Q: A phenylalanine sits in a loop at the binding site of this target, a bacterial HIT domain-containing protein. A 71-residue minibinder is designed against that site.

Target: MLAANDDEANLILHRGAHCFVILNNSPYNPGHLMVLPNREVGELADLTAAERTEMMDLLVRCQAVLQKVMTPAGFNMGLNLGKAAGAGIPTHLHFHVVPRWDGDHNFMPVIGDTRVLPQALSELWTRLKPVFAAA

Starting binder: MKELAREEGIDEAALRKLFEAYKRLARKEGDDRSDEELFRIFKRLVVAYAPHFRAFARRYGPDFDIDDLPL

Folding the sequences together gives this model.
Amino acid sequence: MLAANDDEANLILHRGAHCFVILNNSPYNPGHLMVLPNREVGELADLTAAERTEMMDLLVRCQAVLQKVMTPAGFNMGLNLGKAAGAGIPTHLHFHVVPRWDGDHNFMPVIGDTRVLPQALSELWTRLKPVFAAA
Amino acid sequence: MKELAREEGIDEAALRKLFEAYKRLARKEGDDRSDEELFRIFKRLVVAYAPHFRAFARRYGPDFDIDDLPL
């Protein structure tokens, strides 16, 4: 019944007043996070100022948490707006945070077999969650 | 390799095969760094990606064929 049970199953790392953070279950790279508004909003212009402010604050927090836990060398951050740009759910904005390492060359598909990925994601969520809470 | 496998709880033979797969992929992508430099990078990736490496090695052990990997 507790929100934590749903959050672990859904890979939610943080719930804010206006936005939440989720570990992507189809990651481009290990540690791929997304920040979404709580409302189902598909256009940047439809976000409230409070939603935009919290979204940016959470991107900063995602960067800090990933830096502490995984020590990436860099990040790709951005939006895919609309289906033509590759948005998986065009009606609900999701701001990507993708950690990168020098020499990480497409290795995620090798170790991200669909039979092993759920367990790896559950373990990663367990490592990231407390650091996110403390940040 | 042996120390890394022990520290991260990953089957050493599986990890050695994964390093060979990593080198193949790196070379395919045009990375011309030495094997020693690639191993140092690989070690950092194994630490950072430990849940994924551990889950893979637990599922497949050392008996997977590198040629079957999506390289």

How do they meet?

A: Binder helix 2 lies against that residue, Phe107, and the target's nearby His105. Binder helix 3 reaches from target Trp101 across Ile111 to Arg127. All structures and changes in binding here are predictions, not measurements.

Q: The first trial is L25V, in binder helix 2. Can it out-bind the starting design?

A: No, it is predicted to fall far short. Leu25 rests against target His105 and Phe107, and with valine no reliable binding arrangement emerges. The longer side chain may be needed in this version of the binder.

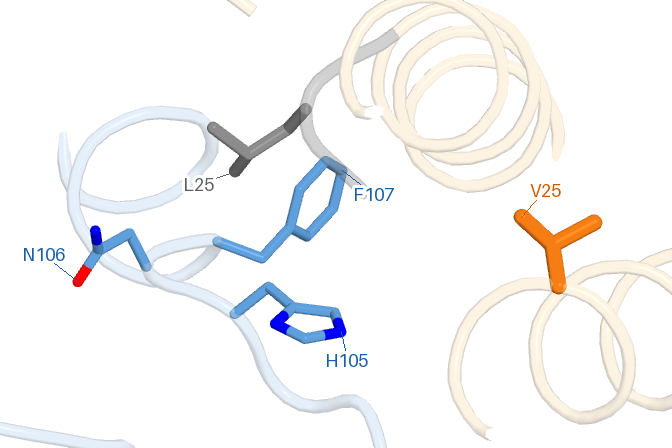
L25V laid onto the earlier design's pose, with the old side chain gray, the new one orange, and target His105, Asn106 and Phe107 blue. Each close-up shows one of several predicted models, with close polar atoms joined by dashes; the text counts only contacts that most of the models share.

Q: Does Y49Q, in helix 3, hold the target more firmly?

A: Yes, more firmly in the prediction, making it the current lead. Glutamine keeps tyrosine's packing against target Pro30 and Trp101, but loses Ile111 and a hydrogen bond to target Asn29. These contacts do not explain the gain.

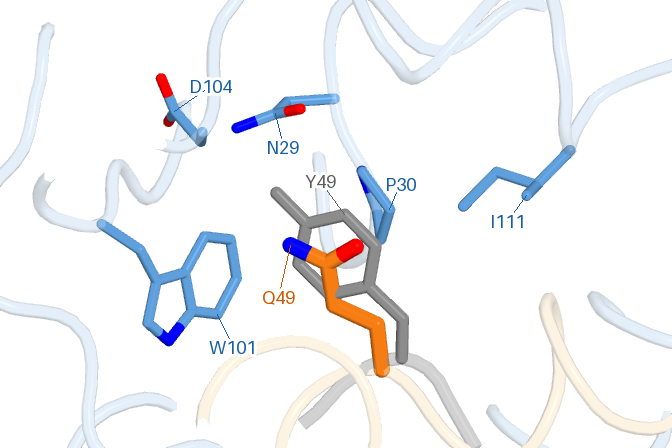
Y49Q with target Asn29, Pro30, Trp101 and Ile111.

Q: Is Y22M in helix 2, with R58K in helix 3, a predicted improvement on the current lead?

A: No, a large step backward, with no dependable pose. Tyr22 hydrogen-bonds to the backbone of target Gly103 and touches His105 and Phe107, while Arg58 only grazes the target. Methionine cannot donate that bond, a plausible cause, though neither substitution is tested alone.

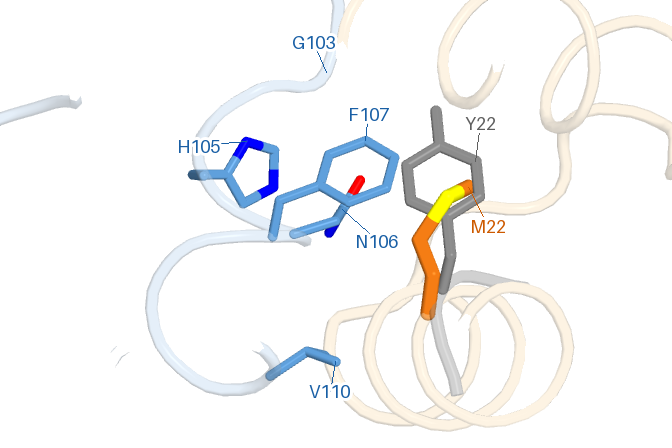
Y22M with target Gly103, His105 and Phe107.

Q: Are L18A and A21F, both in helix 2, beneficial for engaging the target?

A: No, they are computed to be highly detrimental. Leu18 brushes target Phe107 and Val110, and Ala21 sits against Phe107. The variant cannot be placed with confidence, perhaps because a ring at position 21 crowds that spot.

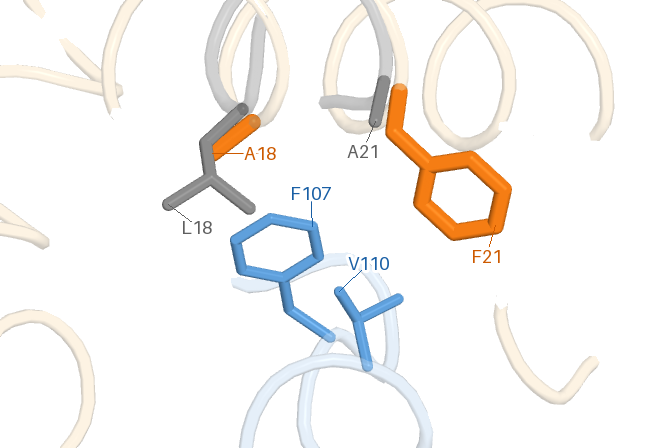
L18A and A21F with target Phe107 and Val110.

Q: Can L25F, with L69F in the binder's tail loop, out-bind the current lead?

A: No, its predicted binding falls far short. Leu25 meets target His105 and Phe107, and Leu69 meets target Val110. Rigid rings may fit poorly there, but without a trustworthy pose neither can be singled out.

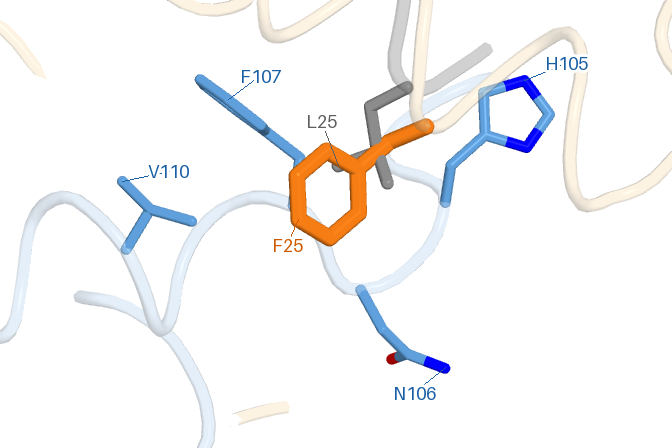
L25F with target His105, Asn106 and Phe107.

Q: Do Q49A and Y60Q, in helix 3, leave the target bound more firmly?

A: No, much less firmly as modelled, and the pose is uncertain. Gln49 lies against target Pro30 and Trp101, while Tyr60 hydrogen-bonds to target Asp113 and Arg115. Shortening both may remove support at two separate points.

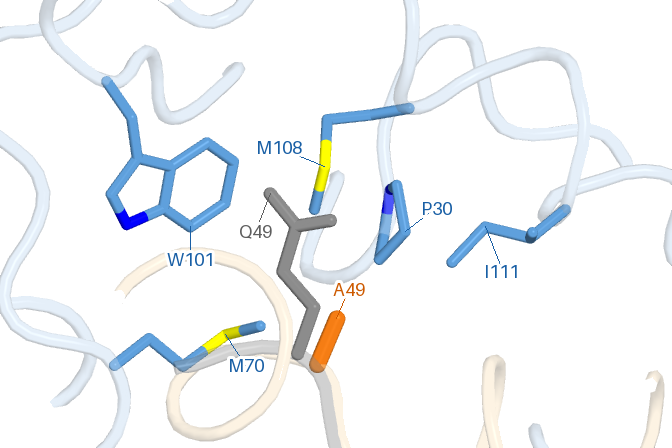
Q49A with target Pro30, Trp101 and Met108.

Q: Is P51K with F53M, also in helix 3, an improvement?

A: No, a large predicted step backward, leaving no credible pose. Pro51 nestles against target Ala120, Glu123, Leu124 and Arg127, and Phe53 against target Phe107 and Ile111. Lysine may be too long for the first spot, or the ring may be missed at the second.

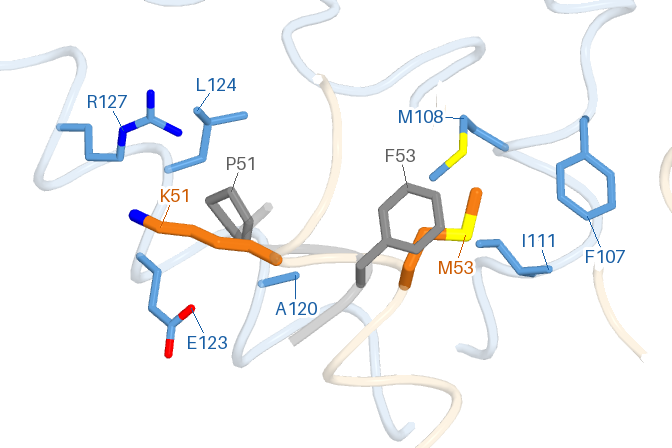
P51K and F53M with target Phe107, Ile111, Glu123 and Arg127.

Q: Does A26I in helix 2, with P70A in the tail, benefit binding?

A: No, the pair is predicted to be very harmful. Ala26 touches target His105, and Pro70 lies on target Pro109 and Val110. The new arrangement is unresolved, so crowding by isoleucine and lost proline packing both remain possible.

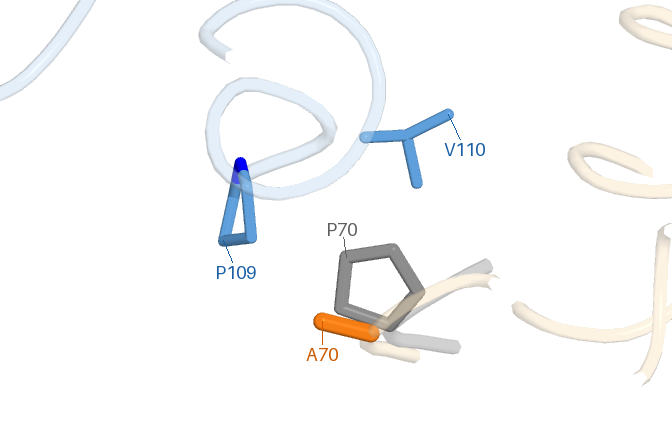
P70A with target Pro109 and Val110.

Q: Can Q49D with R59G, in helix 3, out-bind the current lead?

A: No, it is expected to fall short. Asp49 keeps target Pro30 but trades Trp101 for Met108, and Gly59 hardly reaches target Val116, which arginine covers. Binder Glu29 also loses its hydrogen bond to target His105. Some packing appears elsewhere, but a charge among nonpolar residues and a helix-loosening glycine could outweigh it.

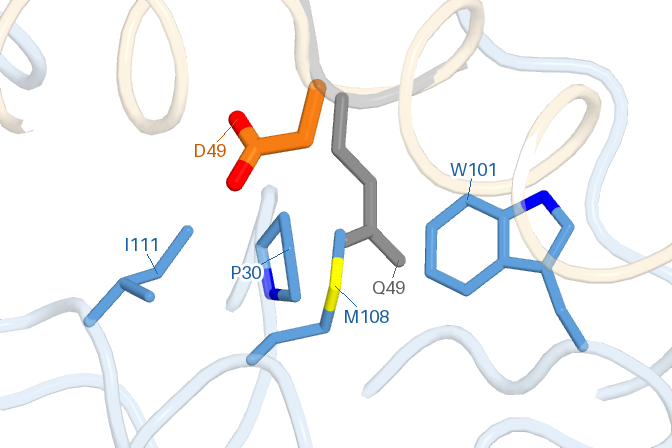
Q49D with target Pro30, Trp101 and Met108.

Q: Does F53L alone hold the target more firmly?

A: No, far less firmly by prediction, with no convincing pose. Leucine is still hydrophobic, so spanning target Phe107 and Ile111 seems to require phenylalanine's size or flat aromatic face.

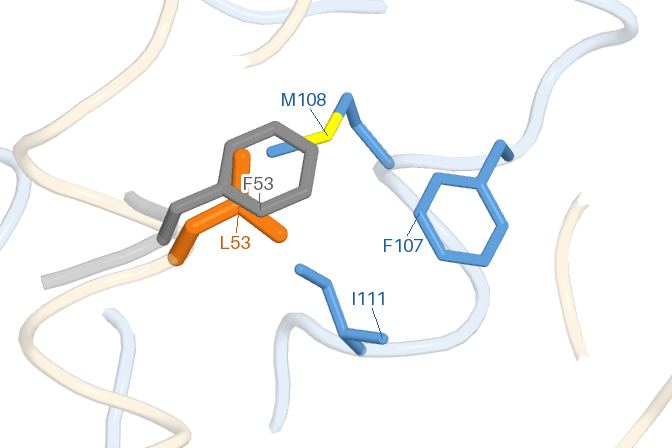
F53L with target Phe107, Met108 and Ile111.

Q: Are H52Y and R58E, in helix 3, a predicted improvement?

A: Yes, an improvement, and both join the current lead. Tyr52 retains histidine's contacts with target Pro30, Met108, Ile111 and Ala120, and adds Gly112 and Leu117. Glu58 hydrogen-bonds to target Gln119, which arginine only skims. Fuller packing in this largely nonpolar patch, the new bond, or both may be responsible.

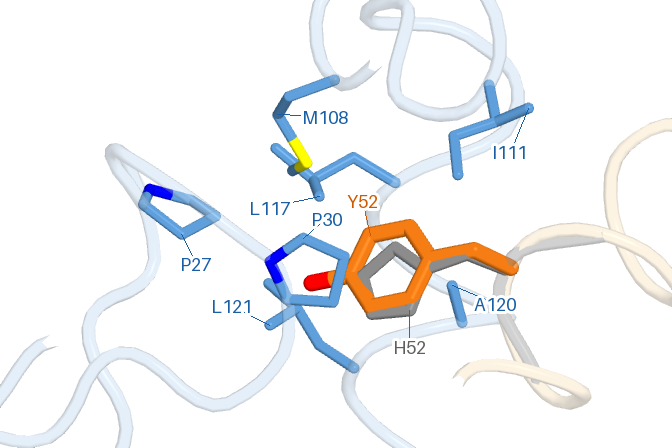
H52Y with target Pro30, Met108, Ile111, Leu117 and Ala120.

Q: Is L25V beneficial when paired with A50D in helix 3?

A: Yes, it is computed to be beneficial, and both are kept. Ala50 scarcely reaches target Arg127, whereas Asp50 forms a salt bridge with it, although binder Arg54 loses its bridge to target Glu123. Val25 gives up target His105 but keeps Asn106 and Phe107. Given valine's earlier result, the new salt bridge or the intervening substitutions may make it tolerable.

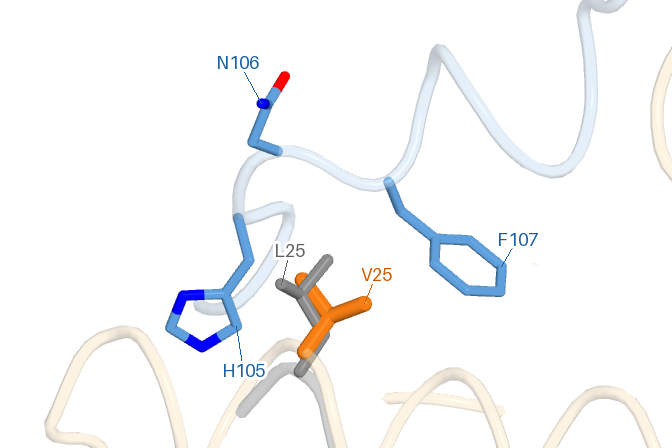
L25V with target His105, Asn106 and Phe107.

Q: Can R59V out-bind the current lead?

A: Yes, the prediction says it can, and it is carried forward. Both side chains lie against target Arg115 and Val116, but arginine puts its positive charge beside that of Arg115. Valine probably relieves the repulsion while preserving the packing that glycine largely loses.

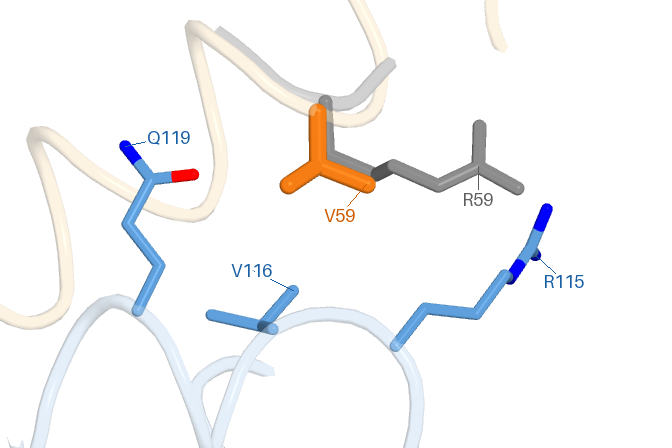
R59V with target Arg115, Val116 and Gln119.

Q: Does F56A, in helix 3, leave the target bound more firmly?

A: No, less firmly as modelled. Phe56 covers target Val110, Ile111 and Val116, and alanine loses Val110. Binder Tyr60 picks up that residue but releases target Asp113, suggesting that the ring both fills the patch and positions its neighbour.

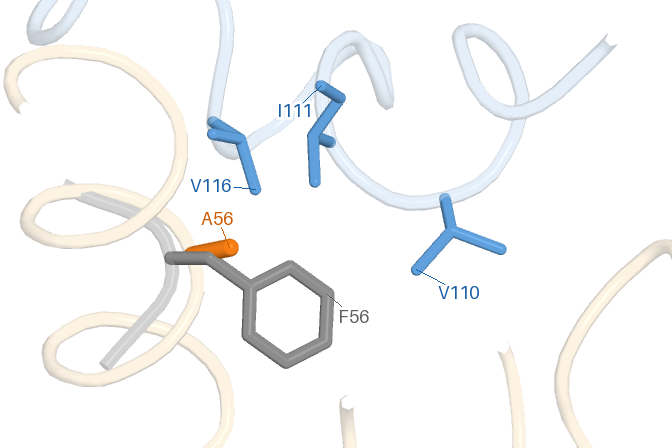
F56A with target Val110, Ile111 and Val116.

Q: Is A26I with F53L an improvement?

A: No, a large predicted step backward. Ile26 loses alanine's contact with target His105, and Leu53 keeps target Ile111 but loses Phe107. Binder Ala21 and Val25 lose that ring too. This fits the result for F53L alone, though A26I may contribute.

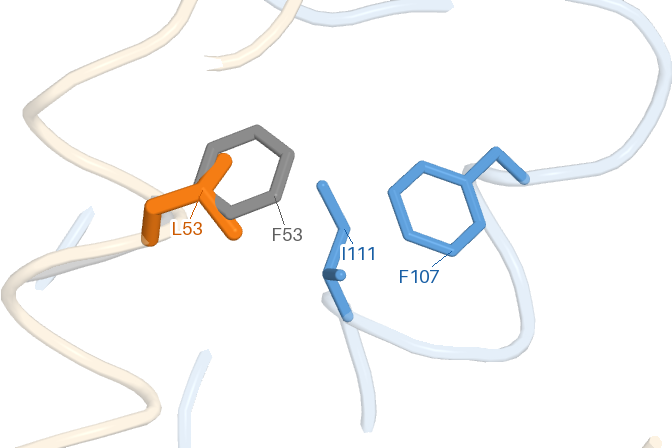
F53L with target Phe107 and Ile111.

Q: Is L18F beneficial together with R33Y, in the loop after helix 2?

A: No, it is predicted to be strongly detrimental. Phe18 makes fuller contact with target Ile111 than leucine does, but Tyr33 loses arginine's salt bridge to target Asp102 and finds no steady partner. Binder Glu29 and Asp31 also lose contacts with target Asn106 and His105, respectively. Those losses probably outweigh the added packing.

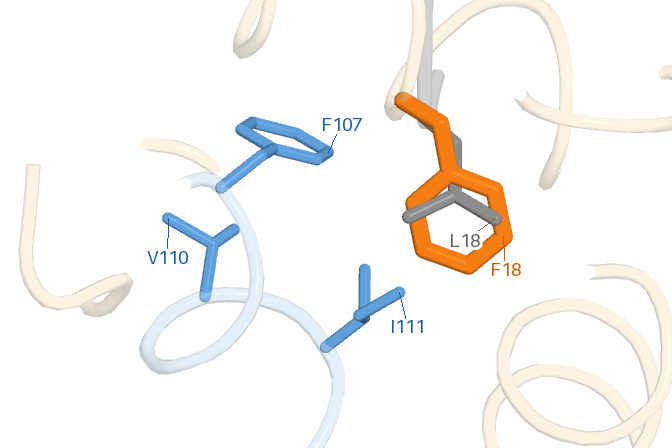
L18F with target Phe107, Val110 and Ile111.

Q: Can F56Y out-bind the current lead?

A: No, it falls short in the prediction. Tyrosine touches the same target residues, Val110, Ile111 and Val116, so the contacts offer no clear explanation. Its hydroxyl may be costly to bury on this nonpolar surface.

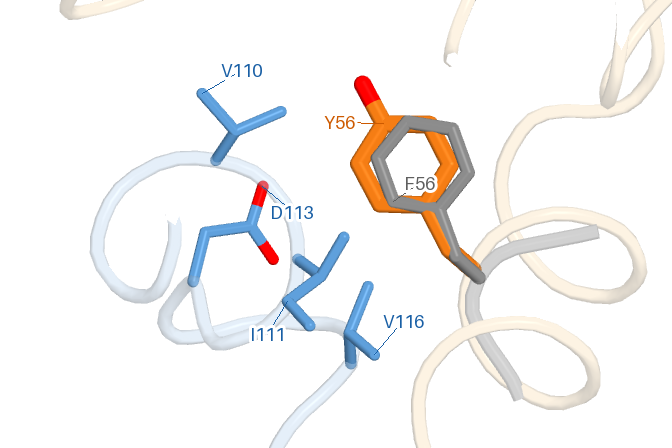
F56Y with target Val110, Ile111, Asp113 and Val116.

Q: Which design is best overall?

A: The one carrying L25V, Y49Q, A50D, H52Y, R58E and R59V. Its predicted binding is far better than the starting design's, and its interface is modelled with confidence.

Final binder: MKELAREEGIDEAALRKLFEAYKRVARKEGDDRSDEELFRIFKRLVVAQDPYFRAFAEVYGPDFDIDDLPL

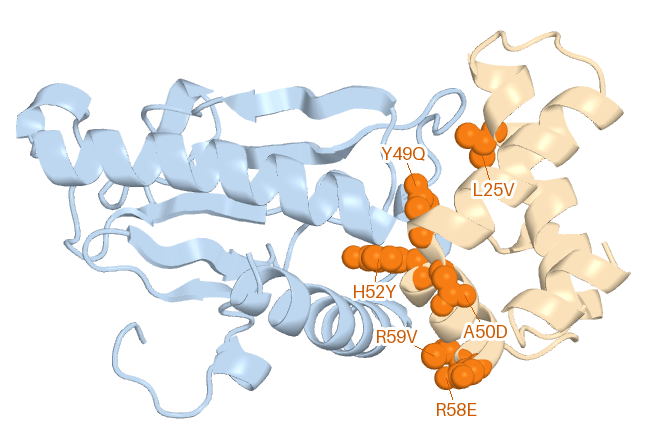
The final complex, with the target pale blue, the binder pale orange and the substituted side chains as orange spheres.

Q: What does this target want from a binder?

A: The predictions favor an aromatic core on binder helix 3: Phe53 across target Phe107 and Ile111, Phe56 over target Val110 and Val116, and Tyr52 reaching target Leu117. Nearby, they prefer glutamine at binder position 49 and an uncharged side chain that still packs, such as valine, at 59. Acidic residues at 50 and 58 appear to suit target Arg127 and Gln119, although they, like Tyr52, are tested only in pairs.

Paired trials also suggest keeping binder Tyr22, Arg33 and Tyr60 for their polar bonds, small residues at 21 and 26, and the prolines at 51 and 70. Valine at 25 depends on context. The predictions weigh against leucine at 53, alanine or tyrosine at 56, and a positive charge beside target Arg115.